Mutating an antibody Fv against PolC-type DNA polymerase III

The antibody covers a surface of helices and loops on PolC-type DNA polymerase III from Pseudoalteromonas, taking in an acidic pocket, a nearby hydrophobic patch and a stretch of basic and polar side chains. All structures and changes in binding described here are a computational model's predictions, not experimental observations.

Target sequence, possibly a single domain of the protein: MNLAATPKEFDLYRSDIVVLDTETTGLDEYARVCEISIIDGSGNTLLDTLINPEIEIPQDAIDIHGITNQMVADAPTIIDVGLQIQEALSGKTLCIYNSGYDVRLLNQSFNVHLDFQKHVWNTAFDIRCIMQTYAEFYGELKPNFGELKELYPTHSYRWQKLVNACAQQNIDTTNFTAHRALGDCQMTLALMNEFMNIQG

Starting antibody: VH: QVQLQESGAGLVKPSETLSLTCGVAGGSISGYTWSWIRQPPGKGLEWIGEIDDGRITNYNPSLKSRVTISVDTSKSQFSLKLSSVTAADTAVYYCARVMVSRDPSHTFSYWGQGTLVTVSS VL: DIQMTQSPSILSASVGDRVTITCRASQSIYKSLAWYQQKPGKAPTLVIYDASKLKSGVPSRFSGTESGTEFTLTISSLQPDDFATYYCQQDYTLPLTFGQGTKLEIK

Co-folded model of the target and the binder:
């Protein structure tokens, strides 16, 4: 039995927050970013751009986010915006809904230059997974986690889809475009405002 | 682009093991969660179970002791074994791929054409 | 297990009609609801996911809405290609469960 984290015990300063989200060509080891958005803790856009992933976007990804191969044909590559990303993250707490996903996909997209990958992440003060933090706050236990909960007690809480987390907290998302990077950043920040202790 | 095709014996005797294979073409088998779903003739759909990229399996509790799902990445295939079958296991069997999502999600964007398996003496 | 109950079981309608199919979950599933269309002898095809999101390539006459545990698939102006059986499916928790189906027939 794990007690849910105390609400509002997560100390963050609003001026230190950036929220990042991506859309991608898929989930496998060959997938690349095709859209990136970064907003600050007040919801101001720091970066919002399509990315030419330099590979075909398969139809099942298009079905989810609506970004077509024609839309990204003239977009910058991830390398072209790398310095803008570094500047946006500099000295900030980077908040991502399911951070393992976006970090991996960004690393795959930068794969040509390992030194560049290192420099991008070294400018952030901290990286926080909002999906994990919210799961601990919401406190719903996984029904059939079995033997794994003895080994990974912090993973005993059920992860919540972003749209479900917003619904659980009565957040009106009708003005956000789900499955587009900027809209998902806005949803993530709105969720953070409901359950985290943000000073400022 | 991604294409799924079920194969296996269409007739299985009671008490024996139903064995099906799903071939995956036009895309990677790695990085995805794969499912088996069945439909008795003239009836609705029943989820059998899944296998993810880490080989973690989840099975419908109604079938759990009789189901094995496995993957062979070198052949781009995943498989279903259902032991101790009865006439109630007669159905069209579909393989499917879970839709790609960064959130936990279990909807099915690609389906095989389905294969009828009849359990009969 | 979460039970999904569809109504009606059979719906007769004419081309051009607005039709509504309802699915009720036995507990809260928030937005974790999909709709599938299945024609005889064919595999199901995804129409709606996350309660209201239209799969790419599906005609805009299809829409999904929810209120509490009740989910609705609406076809605003029925076309000949839309006569099929429709299933809802929850993806909130395992085991995944489907509604029993709604057969949409020509009147």
């Amino acid at each position: 039995m794990n007690l849910a984290a105390t609400p509002k015990e997560f100390d963050l300063y609003r001026s230190d927050i950036v929220v990042l989200d991506t859309e991608t060509t898929g989930l496998d080891e060959y997938a690349r970013v095709c859209e990136i958005s970064i907003i600050d803790g007040s919801g101001n856009t720091l970066l919002d751009t399509l990315i030419n992933p330099e590979i075909e976007i398969p139809q099942d990804a298009i079905d989810i986010h609506g970004i077509t191969n024609q839309m990204v044909a003239d977009a910058p590559t991830i390398i072209d915006v790398g310095l803008q990303i570094q500047e946006a993250l500099s000295g900030k707490t980077l908040c991502i809904y399911n951070s393992g996903y976006d970090v991996r996909l960004l690393n795959q997209s930068f794969n040509v230059h390992l030194d560049f990958q290192k420099h991008v992440w070294n400018t952030a003060f901290d990286i926080r997974c909002i999906m994990q933090t919210y799961a601990e706050f919401y406190g719903e236990l996984k029904p059939n986690f079995g033997e794994l909960k003895e080994l990974y007690p912090t993973h005993s809480y059920r992860w919540q889809k972003l749209v479900n987390a917003c619904a659980q907290q009565n957040i009106d998302t009708t003005n956000f475009t789900a499955h587009r990077a900027l809209g998902d950043c806005q949803m993530t920040l709105a969720l953070m405002n409901e359950f985290m202790n943000i000073q400022g | 682009q991604v294409q799924l095709q079920e194969s296996g014996a269409g007739l299985v005797k009671p008490s024996e093991t139903l064995s099906l294979t799903c071939g995956v073409a036009g895309g990677s088998i790695s990085g995805y969660t794969w499912s088996w779903i069945r439909q008795p003739p003239g009836k609705g759909l029943e989820w059998i179970g899944e296998i993810d990229d880490g080989r973690i399996t989840n099975y419908n509790p109604s079938l759990k002791s009789r189901v094995t799902i496995s993957v062979d990445t070198s052949k781009s295939q995943f498989s279903l074994k259902l032991s101790s079958v009865t006439a109630a296991d007669t159905a069209v069997y579909y393989c499917a791929r879970v839709m790609v999502s960064r959130d936990p999600s279990h909807t099915f964007s690609y389906w095989g054409q389905g294969t009828l398996v009849t359990v009969s003496s | 297990d979460i039970q999904m109950t569809q109504s009606p079981s059979i719906l007769s309608a004419s081309v051009g009609d607005r039709v509504t199919i309802t699915c009720r979950a036995s507990q809260s599933i928030y937005k974790s609801l999909a709709w599938y269309q299945q024609k005889p002898g064919k595999a199901p095809t995804l129409v709606i996911y996350d309660a209201s999101k239209l799969k790419s390539g599906v005609p805009s006459r299809f829409s999904g809405t929810e209120s509490g545990t009740e989910f609705t698939l609406t076809i605003s102006s029925l076309q000949p290609d839309d006569f099929a059986t429709y299933y809802c499916q929850q993806d909130y928790t395992l085991p995944l469960t489907f509604g029993q189906g709604t057969k949409l027939e020509i009147k």

Residues are numbered sequentially along each chain, not by an antibody numbering scheme. At the start, heavy-chain CDR-H3 runs past target L27 and I64 and reaches the pocket formed by target D21, E23 and D184. The light chain lies mainly along target R158 to Q168, with CDR-L2 also touching target D63. Each step is made from, and compared with, the parent sequence, meaning the best design up to that point.

1. Light-chain Y30G and Y92I together rank far worse. In the parent, light-chain Y30 hydrogen bonds to target Y138 and rests against N164 and Q168, while light-chain Y92 hydrogen bonds to target E140 and lies along R158. The variant cannot be placed reliably on the target, so its contacts are unknown. Removing both aromatic rings and their hydroxyls plausibly costs the light chain much of its hold, though neither mutation can be blamed alone.

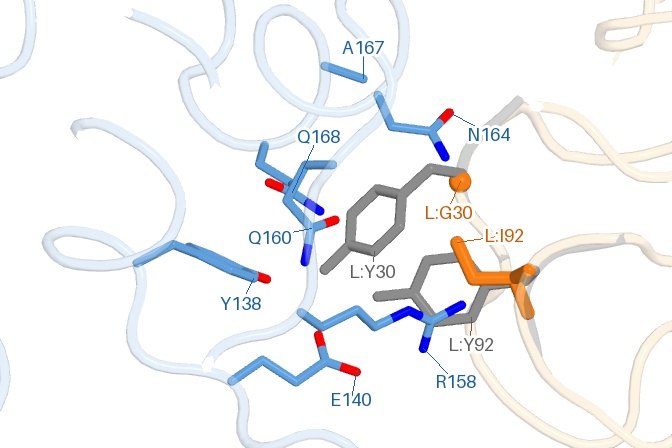
Light-chain Y30G and Y92I laid onto the parent's pose near target Y138, E140, R158 and N164, with old side chains gray, new ones orange and target residues blue. Each close-up shows one of several predicted models, with close polar atoms joined by dashes; the text counts only contacts that most of the models share.

2. Heavy-chain R102G is computed to be favorable. The arginine forms salt bridges with target D21, E23 and D184, hydrogen bonds to the T22 backbone and leans on Y101. Glycine keeps only the backbone hydrogen bond to target N98. The lost contacts do not explain the gain, but burying a long, charged side chain may cost more than its salt bridges return. This variant becomes the parent sequence.

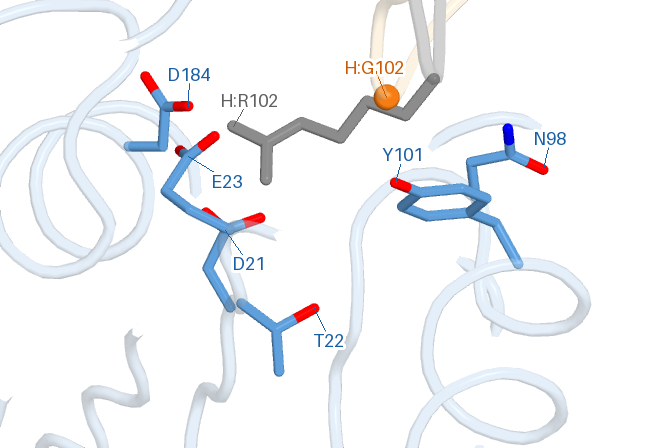
Heavy-chain R102G beside target D21, E23, N98, Y101 and D184.

3. With heavy-chain D53Q and light-chain S56V, predicted affinity is higher. Heavy-chain position 53 has no lasting contact with the target before or after. Light-chain V56, like the serine, sits against target D63 and shares a backbone-to-backbone hydrogen bond with it. The contacts do not reveal which mutation helps or why, and both are carried forward.

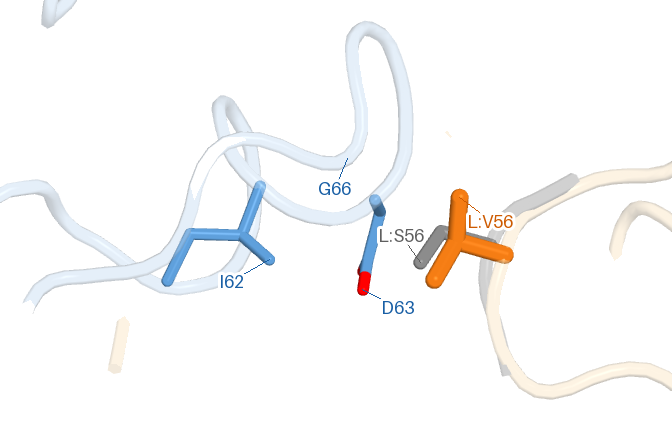
Light-chain S56V beside target I62, D63 and G66.

4. Light-chain K55L makes the modelled interaction stronger. This CDR-L2 position gives up a salt bridge to target D63 but still presses against it. Elsewhere, heavy-chain S28 gains contacts with target E29 and Y30, and heavy-chain V100 reaches target A61, while heavy-chain Y110 loses a hydrogen bond to the target D60 backbone. Leucine may let the antibody settle into a better overall fit. It joins the parent sequence.

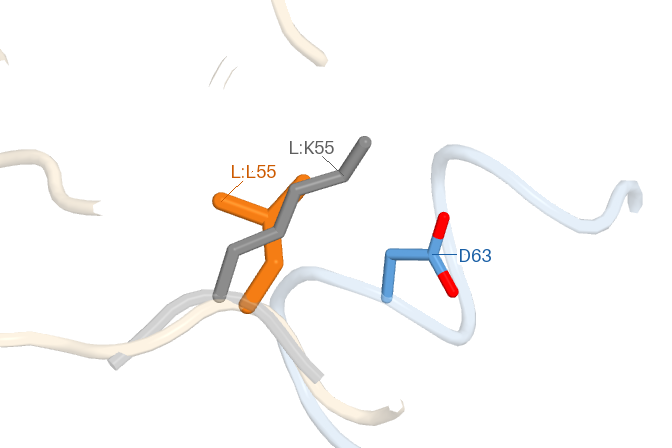
Light-chain K55L next to target D63.

5. Heavy-chain D103L with light-chain S32R is computed to be strongly unfavorable. Heavy-chain D103 touches target Y97 and K161 and hydrogen bonds to the L162 backbone, and light-chain S32 hydrogen bonds to target N164. No dependable structure emerges for the variant complex. A leucine side chain cannot make the aspartate's bond, and arginine may be too large for the serine's site, so either could be responsible.

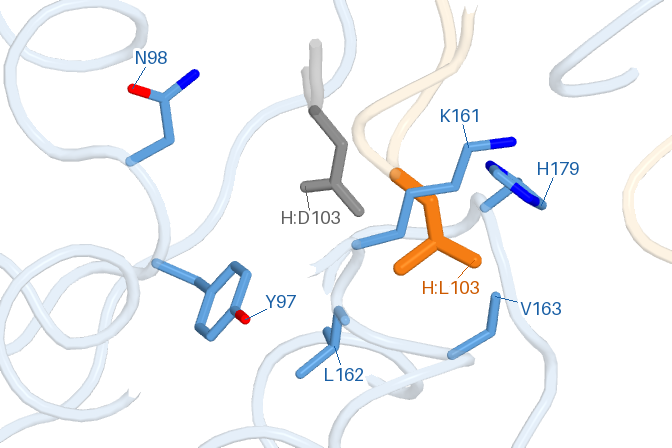
Heavy-chain D103L laid onto the parent's pose near target Y97, K161 and L162.

6. Heavy-chain G102Y and light-chain L55K rank far worse as a pair. The tyrosine lies against target Y101 and hydrogen bonds to D184, and the lysine restores the salt bridge to target D63. However, the heavy-chain S28 and V100 contacts gained in step 4 disappear. Undoing that step probably contributes, while the tyrosine's share cannot be separated here.

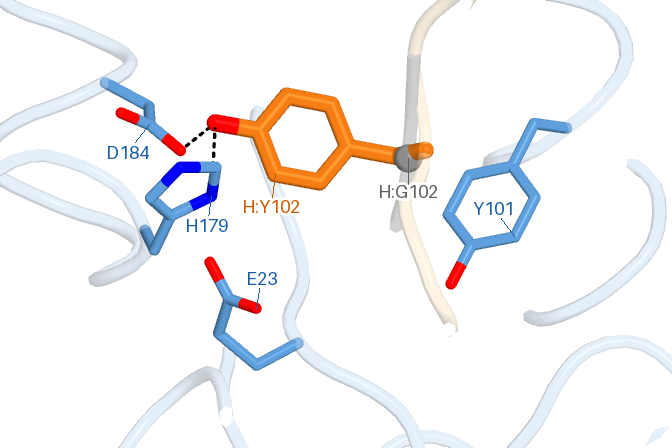
Heavy-chain G102Y among target E23, Y101, H179 and D184.

7. Heavy-chain M99P leaves predicted affinity essentially unchanged. Proline rests on target I64 as methionine does, although heavy-chain Y32 loses touch with target D28. A compact nonpolar residue appears sufficient at this CDR-H3 position, but it brings no advantage, and the parent sequence keeps methionine.

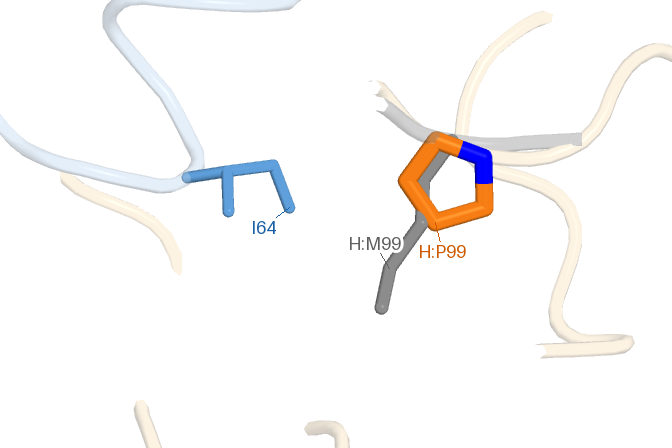
Heavy-chain M99P next to target I64.

8. The modelled interaction gets much weaker with heavy-chain Y32M and light-chain Y30M. In CDR-H1, the tyrosine hydrogen bonds to the target L27 backbone and covers L27 and D28, which methionine only grazes. In CDR-L1, methionine still meets target N164 and Q168 and adds A167, but loses the hydrogen bond to Y138. Nonpolar bulk seems a poor substitute for tyrosine at one or both sites.

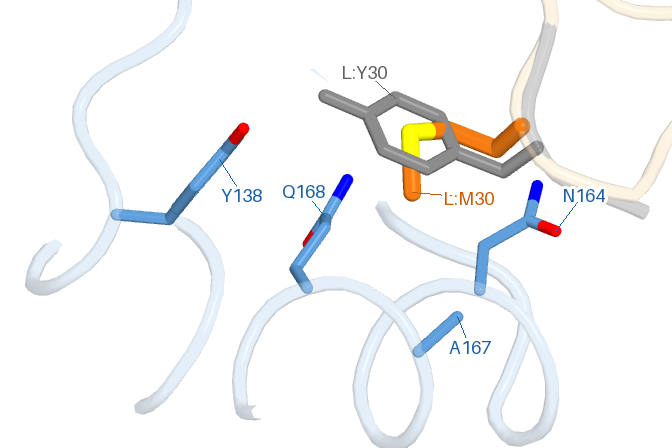
Light-chain Y30M beside target Y138, N164, A167 and Q168.

9. Heavy-chain S101P ranks worse. Proline sits more firmly on target L27 than serine does, and heavy-chain P104 and S105 gain contacts with target K161. In exchange, heavy-chain V100 comes away from target G26 and A61, and heavy-chain S28 from target Y30. Proline's restricted backbone may reshape CDR-H3 at the expense of its neighbor's fit.

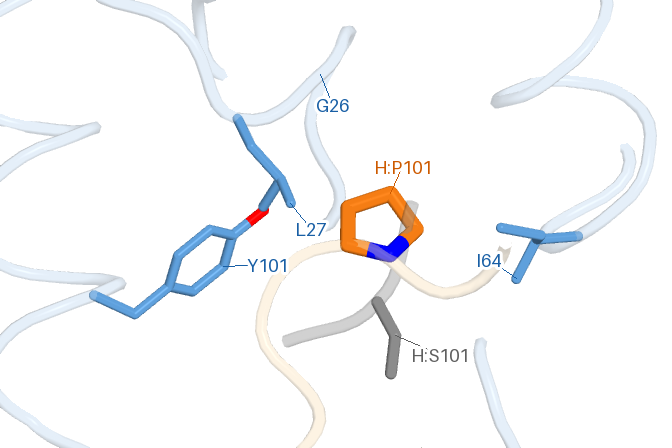
Heavy-chain S101P among target G26, L27, I64 and Y101.

10. Predicted affinity is lower with the heavy-chain reversion G102R. Arginine returns to the pocket, forming salt bridges with target D21 and D102 and regaining its contacts with T22 and Y101. Meanwhile heavy-chain S28 loses target E29 and Y30, and heavy-chain P61 loses target F145. The result agrees with step 2 and suggests that filling the pocket compromises the fit elsewhere.

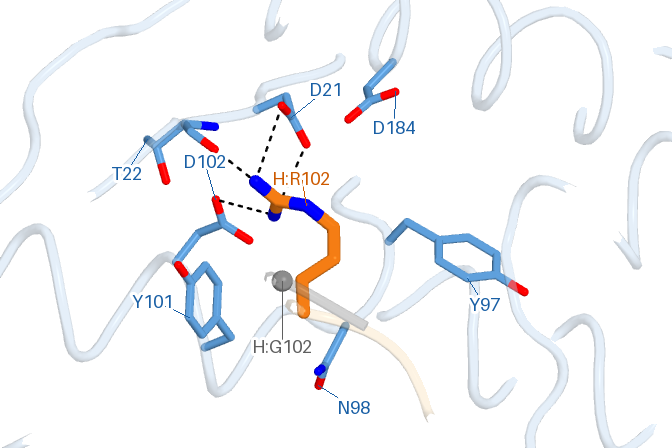
Heavy-chain G102R among target D21, T22, Y101, D102 and D184.

11. Combining heavy-chain Y32H with light-chain V56S is computed to be highly unfavorable. Histidine only brushes target L27, losing the tyrosine's hydrogen bond and its contact with target D28, whereas serine keeps the valine's contacts with target D63. The heavy-chain S28 and V100 contacts from step 4 also go, despite gains at target Q59 and D60. The local changes point toward histidine, but the serine reverses part of step 3 and may matter too.

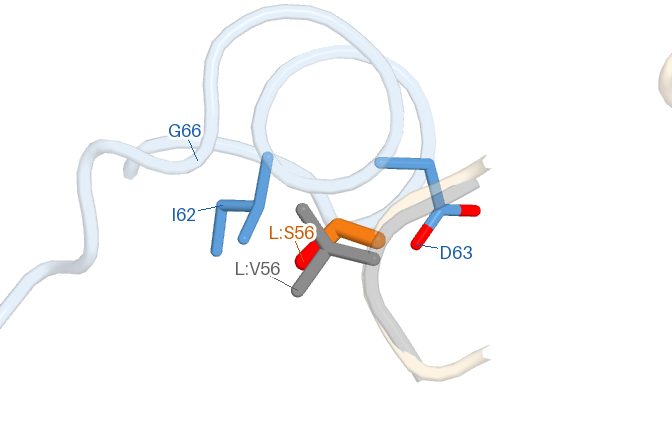
Light-chain V56S beside target I62, D63 and G66.

12. Heavy-chain V100N plus light-chain S32N ranks far worse. In the parent, the valine nestles against target G26, L27 and A61, and the serine hydrogen bonds to target N164. The variant's position on the target is too uncertain to assign contacts. A polar amide may suit the valine's nonpolar patch poorly, or the larger residue may crowd the serine's site.

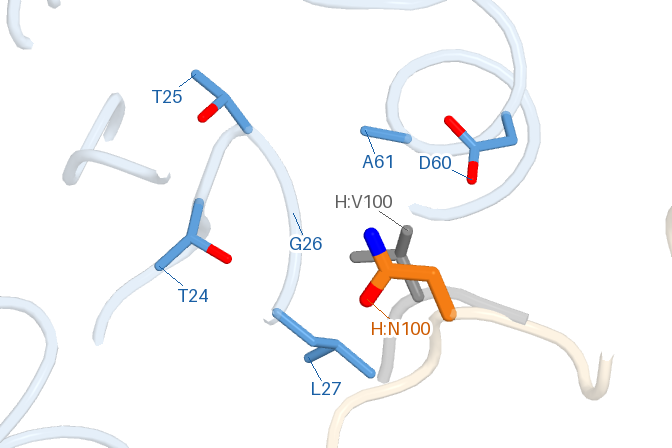
Heavy-chain V100N near target G26, L27, D60 and A61.

13. Heavy-chain M99R and V100G make the modelled interaction weaker. Arginine still lies on target I64, but glycine loses the valine's fit against target G26, L27 and A61, leaving only glancing contact with L27 and I64. Heavy-chain S28 shifts from target E29 and Y30 to a hydrogen bond with D28, which heavy-chain Y32 no longer covers. The emptied patch is a plausible cause, although the added charge cannot be excluded.

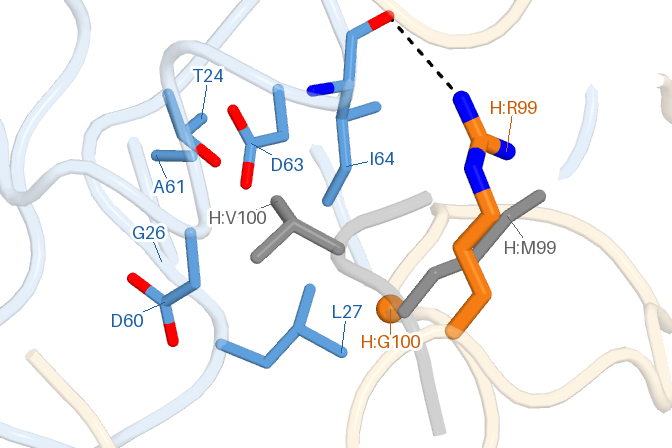
Heavy-chain M99R and V100G among target G26, L27, A61 and I64.

14. Heavy-chain S109R is computed to be unfavorable. Serine scarcely reaches target D60, whereas arginine forms a salt bridge with target D63. Light-chain Y30 gains target A167, but heavy-chain S28 loses target E29 and Y30, and heavy-chain P61 loses target F145. As with lysine at light-chain position 55, pairing with this aspartate seems to come at the cost of distant contacts.

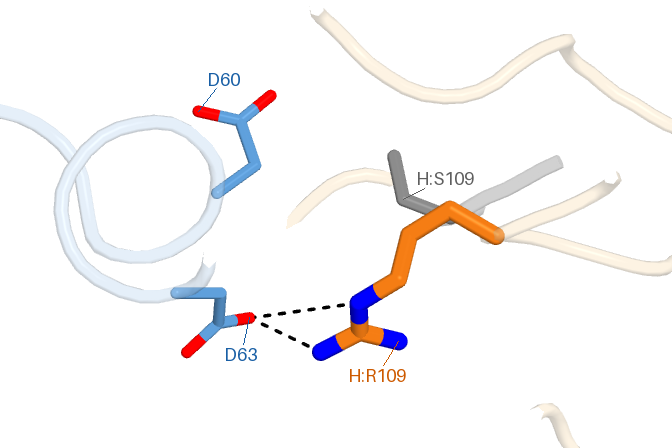
Heavy-chain S109R beside target D60 and D63.

15. With light-chain D91Y, predicted affinity is much lower. The CDR-L3 aspartate forms a salt bridge with target K161, while tyrosine merely lies against it. Heavy-chain D103 takes over the salt bridge and heavy-chain Q1 reaches target Q59, but heavy-chain S28, V100 and P104 lose target Y30, A61 and W159, respectively. A small acidic residue here probably both satisfies the lysine and keeps the heavy chain seated.

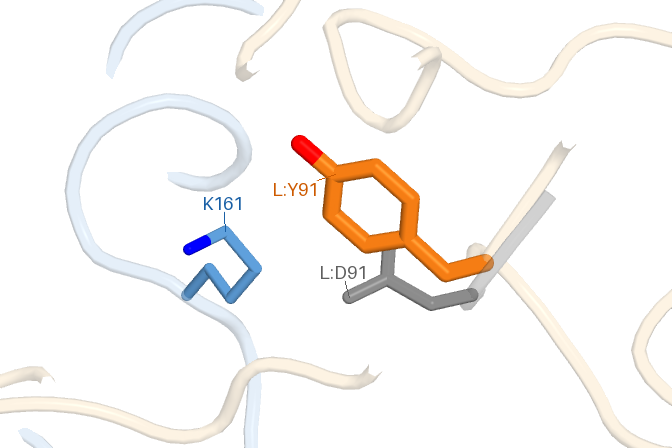
Light-chain D91Y next to target K161.

16. Heavy-chain G102Y on its own ranks worse. Tyrosine contacts target Y101 and L162 and hydrogen bonds to D184, yet heavy-chain S28, P61 and D103 lose target Y30, F145 and Y97, respectively. Both a neutral and a charged large residue thus fall behind glycine, which suggests a problem of bulk or backbone freedom. The larger drop in step 6 is consistent with an added cost from light-chain L55K.

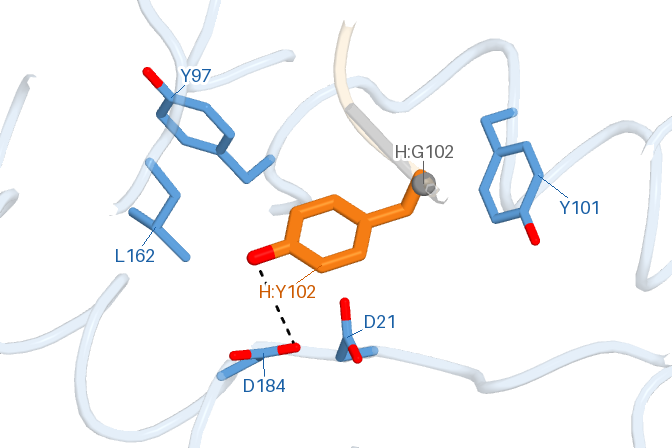
Heavy-chain G102Y among target Y97, Y101, L162 and D184.

17. Light-chain L55F makes the modelled interaction much weaker. Phenylalanine touches target D63 as leucine does, but heavy-chain S28 loses target E29 and Y30, and heavy-chain Y32 loses target D28. Since leucine outranks both lysine and phenylalanine, size and shape probably matter here as well as nonpolar character.

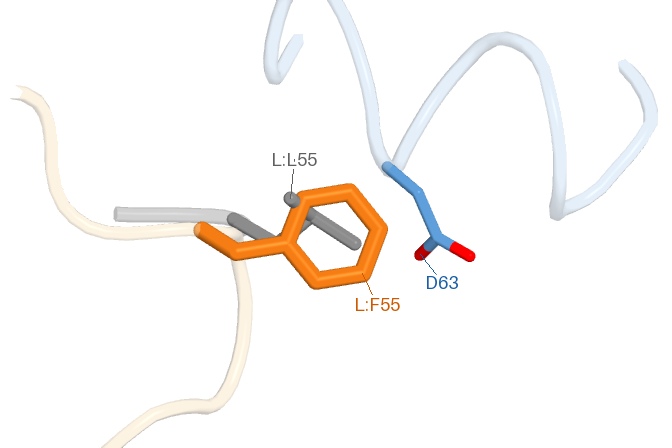
Light-chain L55F next to target D63.

The best design is the parent sequence established in step 4, carrying heavy-chain D53Q and R102G and light-chain K55L and S56V. It ranks far better than the starting antibody, and its interface is predicted with confidence.

Final antibody: VH: QVQLQESGAGLVKPSETLSLTCGVAGGSISGYTWSWIRQPPGKGLEWIGEIDQGRITNYNPSLKSRVTISVDTSKSQFSLKLSSVTAADTAVYYCARVMVSGDPSHTFSYWGQGTLVTVSS VL: DIQMTQSPSILSASVGDRVTITCRASQSIYKSLAWYQQKPGKAPTLVIYDASKLLVGVPSRFSGTESGTEFTLTISSLQPDDFATYYCQQDYTLPLTFGQGTKLEIK

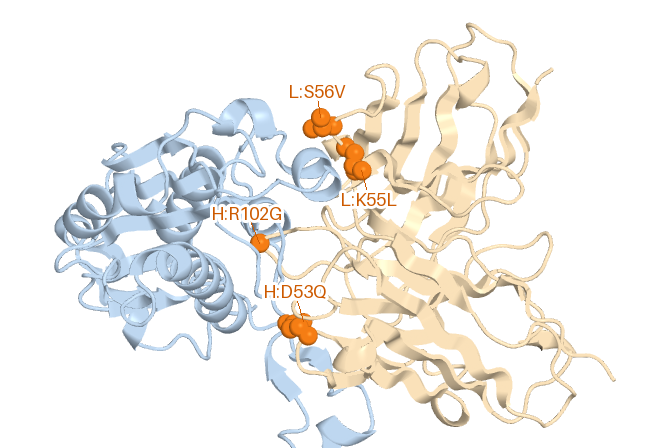
The whole final complex, with the target pale blue, the antibody pale orange and side chains that differ from the start as orange spheres.

Against this target, the predictions favor a light chain that meets charged and polar residues with matching partners. The clearest case is the small acidic light-chain D91 opposite target K161. Light-chain Y30, S32 and Y92 supply hydrogen bonds to target Y138, N164 and E140, respectively, and appear worth keeping, though they are tested only in paired mutations. Beside target D63, leucine is preferred at light-chain position 55, while the benefit of light-chain V56 cannot be separated from that of heavy-chain Q53.

In the heavy chain, the predictions favor glycine at 102, leaving the acidic pocket unfilled, and accept either methionine or proline at 99 against target I64. Paired mutations also support keeping the aromatic, hydrogen-bonding heavy-chain Y32 and the nonpolar heavy-chain V100 around target L27, along with heavy-chain D103 at the target L162 backbone.

The predictions disfavor large residues at heavy-chain 102, proline at heavy-chain 101, aromatic replacements at light-chain 55 or 91, and basic residues that pair with target D63. A new salt bridge or hydrogen bond is no guarantee of higher predicted affinity, especially when it comes with the loss of heavy-chain contacts along target G26 to Y30.